Student: The target is diadenosine hexaphosphate hydrolase: MNDFVVRAYGILINHKNEVLLSHEKEFGMEFTKFPGGGLEYGEGLRECLAREFLEETGQHVKVLEHFYTTDFFVESAFHEKRQLISVYFYVDAIGFEKPADTELQNFLWKPINMLSEEDVTFPVDKYVVSLLKKQMDN

The starting nanobody, numbered sequentially along its chain, is: EVQLVESGGGLVQAGGSLRLSCAASGSISSIQTVGWYRQAPGKQRVVVASIIGPNIIVYSNSVKGRFTISRDNAKNTVYLQMNSLKPEDTAVYYCWLLDTNLDDYWGQGTQVTVSS

Here is the predicted structure of the unmutated complex.
Amino acid sequence: MNDFVVRAYGILINHKNEVLLSHEKEFGMEFTKFPGGGLEYGEGLRECLAREFLEETGQHVKVLEHFYTTDFFVESAFHEKRQLISVYFYVDAIGFEKPADTELQNFLWKPINMLSEEDVTFPVDKYVVSLLKKQMDN
Amino acid sequence: EVQLVESGGGLVQAGGSLRLSCAASGSISSIQTVGWYRQAPGKQRVVVASIIGPNIIVYSNSVKGRFTISRDNAKNTVYLQMNSLKPEDTAVYYCWLLDTNLDDYWGQGTQVTVSS
């Protein structure tokens, strides 16, 4: 079974220059990543991201410009023998409120000036953190 | 400019049904997302149901299986059919629309009160 999985992720930065991260417990693992999830047949990437944010946070976001798509081979951490394509967009949400913590998912705001690769679990997210910090320095 | 007008709210017994309507008028660009929010007293406004793009439908867990969102594009109208209503559904219900220019619009809200 050599399939692809596509996941869409959102970079939501509030007016205090903090980025939203999601700490999750799933598949017997505990991890921190950008909010988002898997593309389902019948939706586009921007629709997927809007749906995932709505499902996870109960709030709409506006899906803005594309930021990054993985351009090297990455195997899915969640599915054996599936190649991962991860797509990152900026998102915006005026008046966004961090959802209440649950046993399976906690959201947190991380100041970008304190953000580092250690704040996220997966290699692609670590690379995205490095790109984001580099862009913000300019 | 887009204007949203909700109707269909009111008082209903627990177990009853209501149908909310939201008519959109004005210079409507292409619609990206439409939906219903609700706000109970002392609570924040939360999503109830949404249609993203042409046919992606999302419901909050508290209303799945009881509420149905639909739309009539010829009339620029969005509906919320609310069945098996509970006192916990009591809230002001707001219609919300996001166009493809990423401009959003809110209705003034309609009160739904579910008595036991």

Tutor: Every structure and outcome here comes from computer prediction, with nothing measured in a lab.

Student: For predicted binding, is the V58L/W96Q/L98D variant an upgrade or a downgrade?

Tutor: A large downgrade, with no reliable pose. In the starting nanobody, Val58 of CDR2 rests on the target's Arg51 and Leu54, while Trp96 and Leu98 of CDR3 lie against its His60 and Lys62. Replacing the last two with polar residues may strip away useful packing, though the three edits cannot be judged separately.

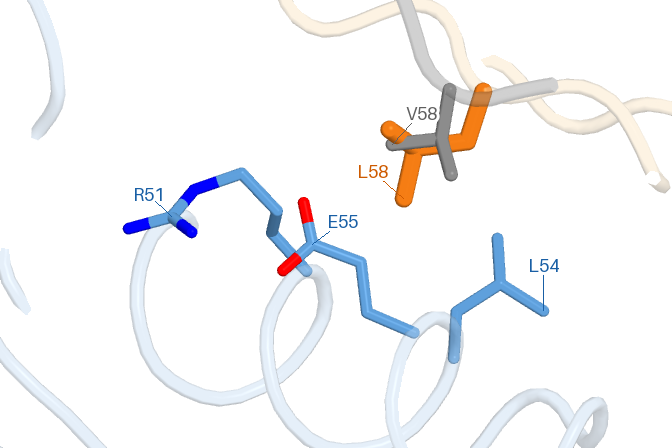
V58L beside the target's Arg51, Leu54 and Glu55, with the old side chain gray, the new one orange and target residues blue. Only one of the repeated predictions is pictured each time, with dashes for its possible hydrogen bonds; the description keeps to bonds found in a majority of the models.

Student: Categorise Q32D/G35S/D99S by its expected effect on affinity.

Tutor: Affinity-enhancing in the prediction, so it becomes the parent sequence. In CDR1, Gly35 has no steady contact, whereas Ser35 packs against the target's His60 and hydrogen-bonds to it. The nanobody's Tyr37 loses its own bond to that histidine. Positions 32 and 99 make no lasting contact before or after, so the serine at 35 is the most visible explanation, though an unproven one.

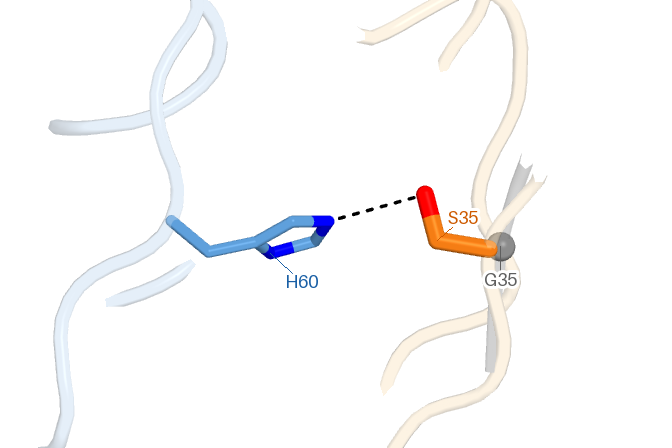
G35S next to the target's His60.

Student: Estimate whether S35N/G53A/W96K improves, impairs or maintains binding.

Tutor: It likely impairs binding severely, and the model cannot place the nanobody with confidence. The parent's Ser35 and Trp96 both meet the target's His60, while its Gly53 only grazes Glu47. Asparagine may crowd the histidine, and lysine lacks tryptophan's flat packing surface.

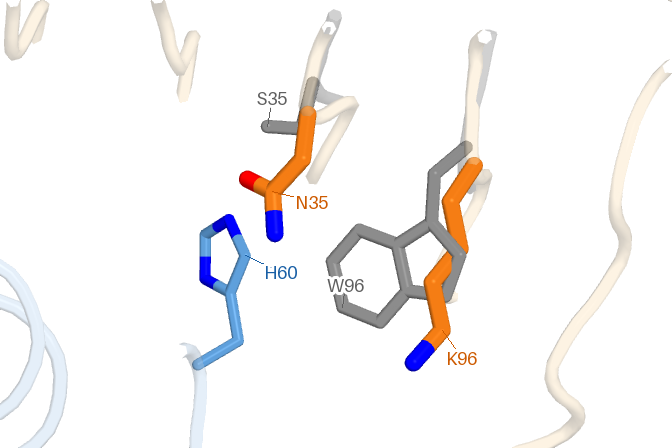
S35N and W96K around the target's His60, overlaid on the earlier design's pose.

Student: What verdict would you give I52P/D104S?

Tutor: Strongly unfavourable; predicted binding goes down and no dependable pose remains. Ile52 in CDR2 normally sits on a target helix, touching Glu47, Ala50 and Arg51, and proline could both shrink that contact and distort the loop. In CDR3, serine cannot keep Asp104's salt bridge to the target's Lys62.

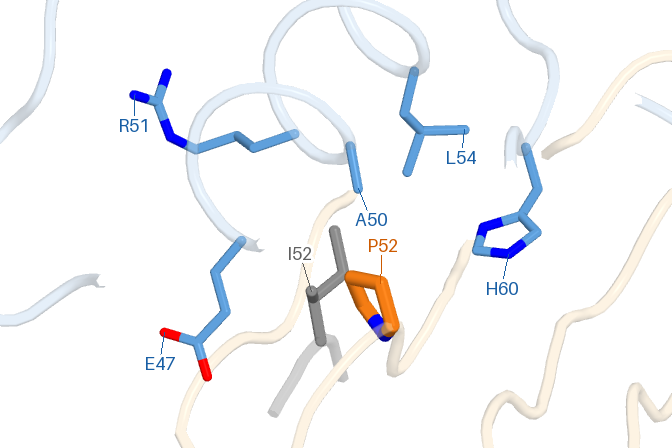
I52P near the target's Glu47, Ala50 and Arg51.

Student: Is T33N/I56Y/W96S a predicted improvement or a regression over the parent sequence?

Tutor: A major regression, without a trustworthy pose. The parent's Ile56 lies against the target's Glu43, Glu47 and Arg51, where a tyrosine ring may fit poorly. Its Thr33 only brushes the target's His60, but Trp96 packs there, and serine would leave much of that surface uncovered.

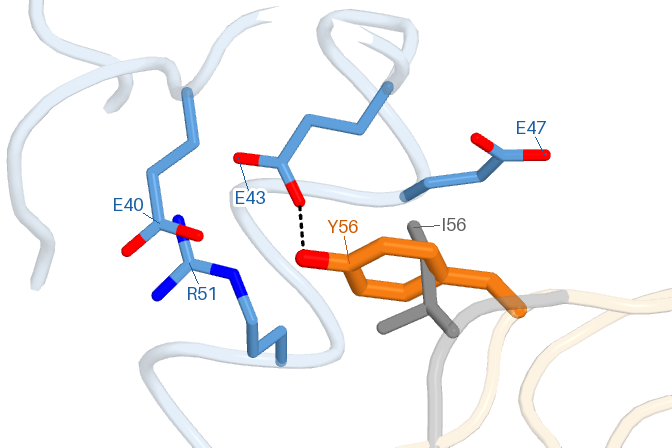
I56Y among the target's Glu43, Glu47 and Arg51.

Student: Does P54A/L98I/L102V come out as an upgrade or a downgrade?

Tutor: A steep predicted downgrade, leaving the pose uncertain. The parent's Leu98 and Leu102 both pack against the target's Lys62, and Leu102 also hydrogen-bonds to it through the backbone. Isoleucine and valine branch closer to the backbone, which could upset that fit. The nanobody's Pro54 hardly meets the target's Glu47, but it may help shape CDR2.

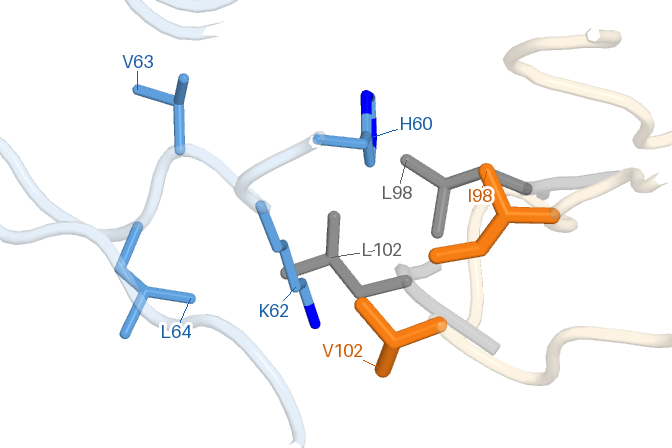
L102V and L98I near the target's His60, Lys62 and Val63.

Student: Which affinity category fits S35E/G53K/D104G?

Tutor: Sharply affinity-reducing by prediction, with no convincing pose. Glutamate may be too long for the space Ser35 fills beside the target's His60, and glycine removes Asp104's charge pairing with the target's Lys62. Lys53 might seem a match for the target's nearby Glu47, but nothing here shows such a pair forming.

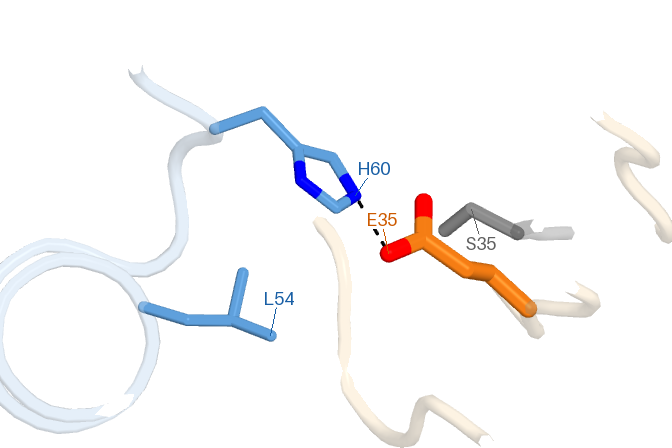
S35E beside the target's Leu54 and His60.

Student: Would you expect S35G/L102N to improve, impair or maintain binding?

Tutor: It likely improves binding, and this variant is the new parent sequence. Asn102 keeps leucine's packing and backbone hydrogen bond with the target's Lys62. It also adds a bond to the backbone of the target's Val63, the kind of partner an amide suits.

Student: What happens where the serine was?

Tutor: Gly35 scarcely reaches the target's His60, but the nanobody's Tyr37 now hydrogen-bonds to that residue's side chain and backbone and packs against Gln59. Ser35 and Tyr37 appear to be alternative partners for the histidine, so either edit could contribute to the gain.

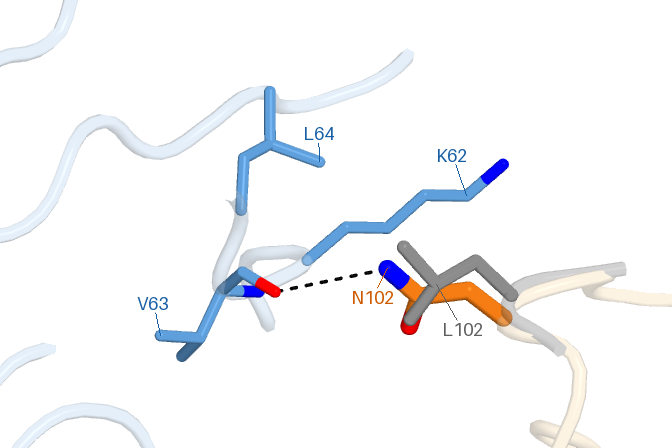
L102N alongside the target's Lys62, Val63 and Leu64.

Student: What is the verdict on I56R/S99N/N102L?

Tutor: Very unfavourable; computed binding falls and the pose becomes unreliable. Leucine at 102 cannot make the side-chain bond to the target's Val63, although earlier parents dock with it. That casts suspicion on Arg56, which replaces compact packing with a long, charged chain close to the target's own Arg51. Position 99 has no steady contact to lose.

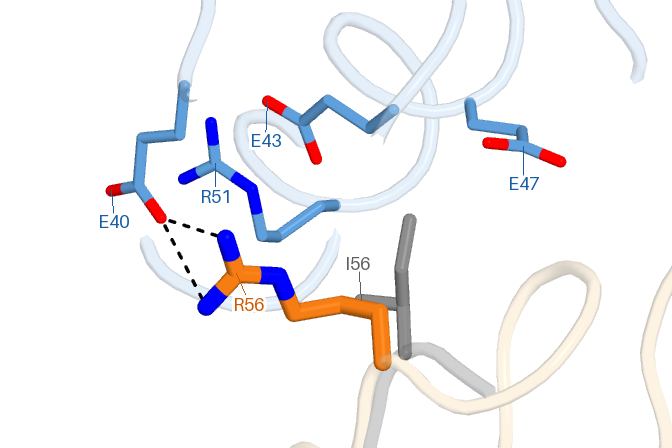
I56R near the target's Glu43, Glu47 and Arg51.

Student: Is N55R/S99D/D104E an improvement or a regression in the predictions?

Tutor: Neither; it performs on par, and the parent sequence stays. Arg55, like the asparagine before it, just skims the target's Gly42, and position 99 still makes no stable contact. Glu104 gives up Asp104's packing and salt bridge with the target's Lys62 and rests on its Ile94 instead. The salt bridge therefore seems dispensable, at least in this combination.

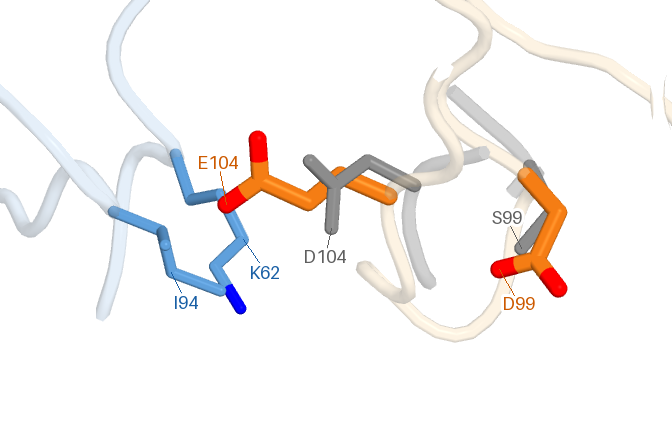
D104E and S99D with the target's Lys62 and Ile94.

Student: Upgrade or downgrade for V58A/N102Q?

Tutor: A large predicted downgrade, although it still docks. Ala58 touches the target's Arg51 as well as the Leu54 that valine covers. Gln102 still packs against the target's Lys62 but loses the hydrogen bonds to both Lys62 and Val63, perhaps because it is one carbon too long.

The nanobody's Tyr37 also loses its packing on the target's Gln59 and His60, along with a hydrogen bond to the histidine. New contacts from the nanobody's Thr33 to His60 and from its Arg45 to Gln59 apparently do not compensate.

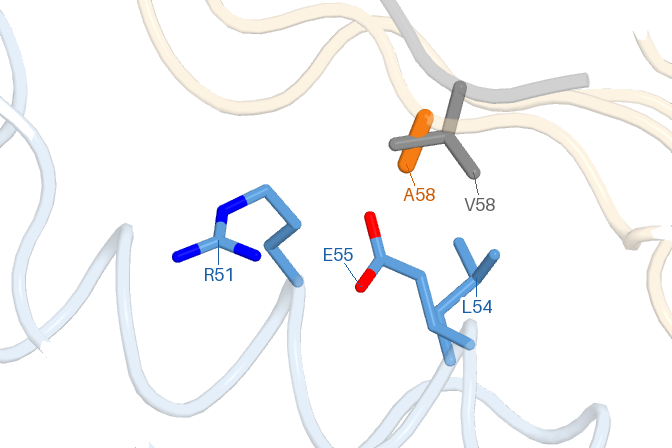
V58A beside the target's Arg51, Leu54 and Glu55.

Student: How would you categorise S50K/I56V/N102T?

Tutor: Heavily affinity-reducing in the model, which finds no firm pose. Ser50 in CDR2 hydrogen-bonds to the target's His60, and lysine probably needs more room than that site offers. Valine trims Ile56's packing surface, while threonine may not reproduce Asn102's bond to the target's Val63.

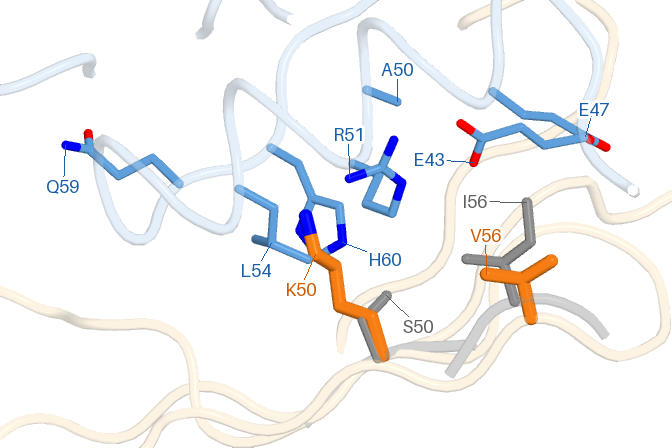
I56V and S50K near the target's Glu47, Arg51 and His60, overlaid on the earlier design's pose.

Student: What is your estimate for V58L/N102D?

Tutor: It likely impairs binding greatly, with no credible pose. Leucine may overfill Val58's place against the target's Leu54. Aspartate has Asn102's shape but lacks its amide hydrogen-bond donor, which could matter at the backbone of the target's Val63. A negative charge near the target's Lys62 is evidently not enough to rescue the pair.

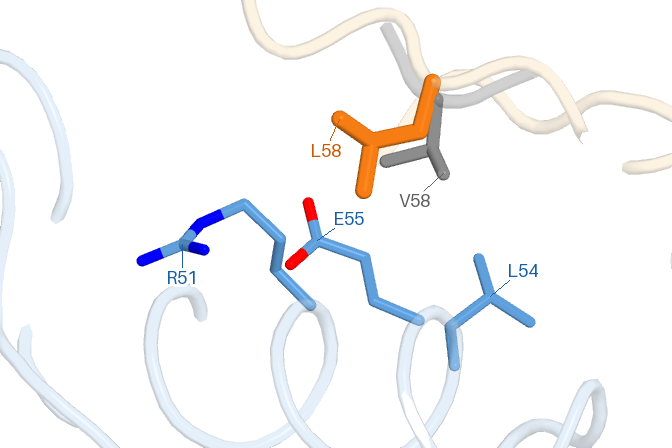
V58L by the target's Arg51, Leu54 and Glu55, overlaid on the earlier design's pose.

Student: What verdict does I31K/G35S/T100I get?

Tutor: Favourable; predicted binding goes up, and it takes over as the parent sequence. Ser35 restores the packing and hydrogen bond with the target's His60 that glycine lacks, and the framework's Val47 gains contact with that histidine. The nanobody's Tyr37 gives up its bonds to His60 and its packing on Gln59. Positions 31 and 100 have no steady target contact either way, so the contacts cannot explain any part they play.

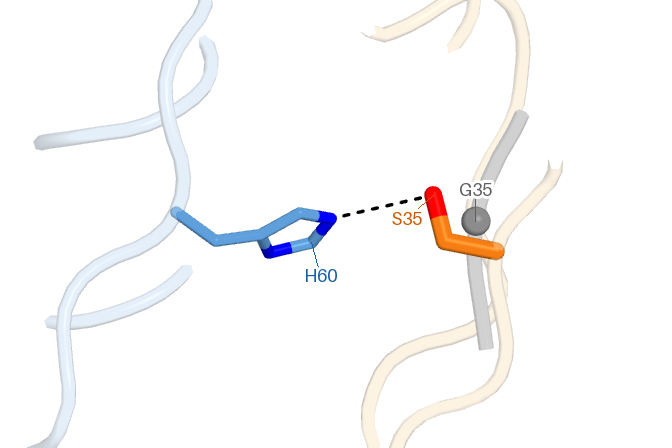
G35S against the target's His60.

Student: Is S35P/I56E/V58Y an improvement or a regression?

Tutor: A severe regression in predicted binding, with no settled pose. Proline lacks the hydroxyl that Ser35 offers the target's His60. Glu56 brings a negative charge toward the target's Glu43 and Glu47, and Tyr58 is far bulkier than the valine resting on the target's Leu54. Any of these could be responsible.

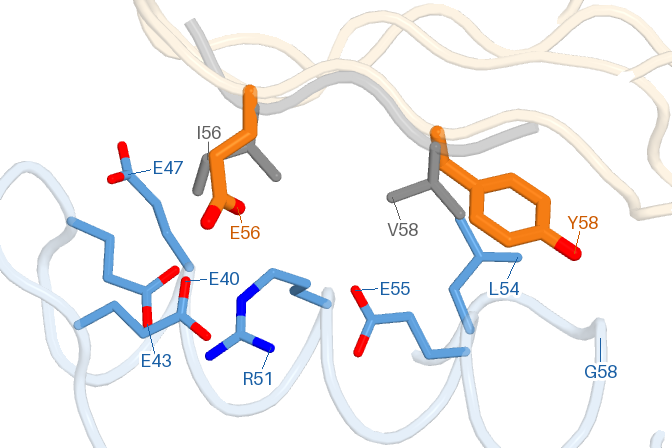
I56E and V58Y near the target's Glu43, Glu47, Arg51 and Leu54, overlaid on the earlier design's pose.

Student: Is S50R/N55T an upgrade or a downgrade?

Tutor: A big predicted downgrade, and the placement is again uncertain. The parent's Asn55 only skims the target's Gly42, whereas its Ser50 hydrogen-bonds to His60. Both variants with a long, positive side chain at 50 fare badly, which suggests crowding, though neither isolates that edit.

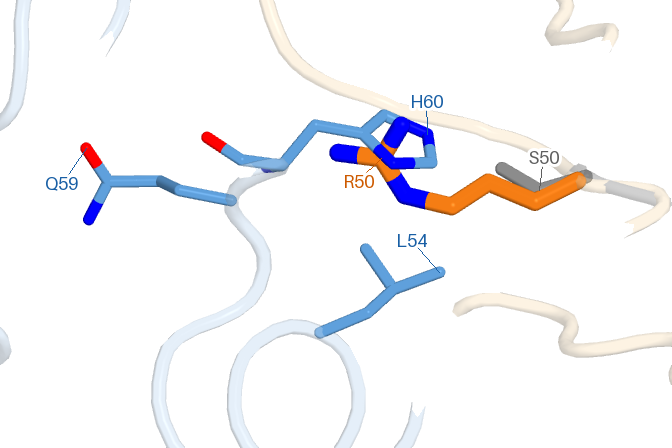
S50R near the target's Leu54, Gln59 and His60, overlaid on the earlier design's pose.

Student: Which design is best overall?

Tutor: The one carrying I31K/Q32D/G35S/D99S/T100I/L102N. It has a confidently modelled interface and is predicted to bind far better than the starting nanobody.

Its sequence is: EVQLVESGGGLVQAGGSLRLSCAASGSISSKDTVSWYRQAPGKQRVVVASIIGPNIIVYSNSVKGRFTISRDNAKNTVYLQMNSLKPEDTAVYYCWLLSINNDDYWGQGTQVTVSS

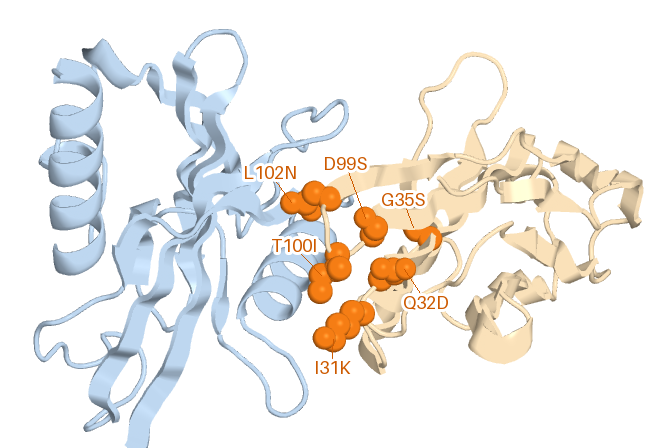
The whole final complex, with the target pale blue, the nanobody pale orange and side chains that differ from the start as orange spheres.

Student: So what does this target want from a binder?

Tutor: The predictions favour a close fit at three patches. Around the target's His60, they favour small hydrogen-bonding serines at binder positions 35 and 50, with packing from Tyr37, Val47 and Trp96. Glycine also serves at 35, where Tyr37 then takes over the bonding.

Along the target's helix from Glu47 to Leu54, they favour compact hydrophobic side chains, namely the binder's Ile52, Ile56 and Val58, even though much of that surface is charged.

At the target's Lys62 and Val63, they favour Leu98 for packing and Asn102 for hydrogen bonding. The binder's Asp104 adds a salt bridge, although a variant with glutamate there holds level without it.

The predictions argue against larger side chains or proline at binder position 35, long positive ones at 50, replacing Trp96 with a polar residue, resizing or charging the helix contacts, and swapping Asn102 for near relatives. Since every variant combines edits, these warnings are inferences rather than verdicts on single residues.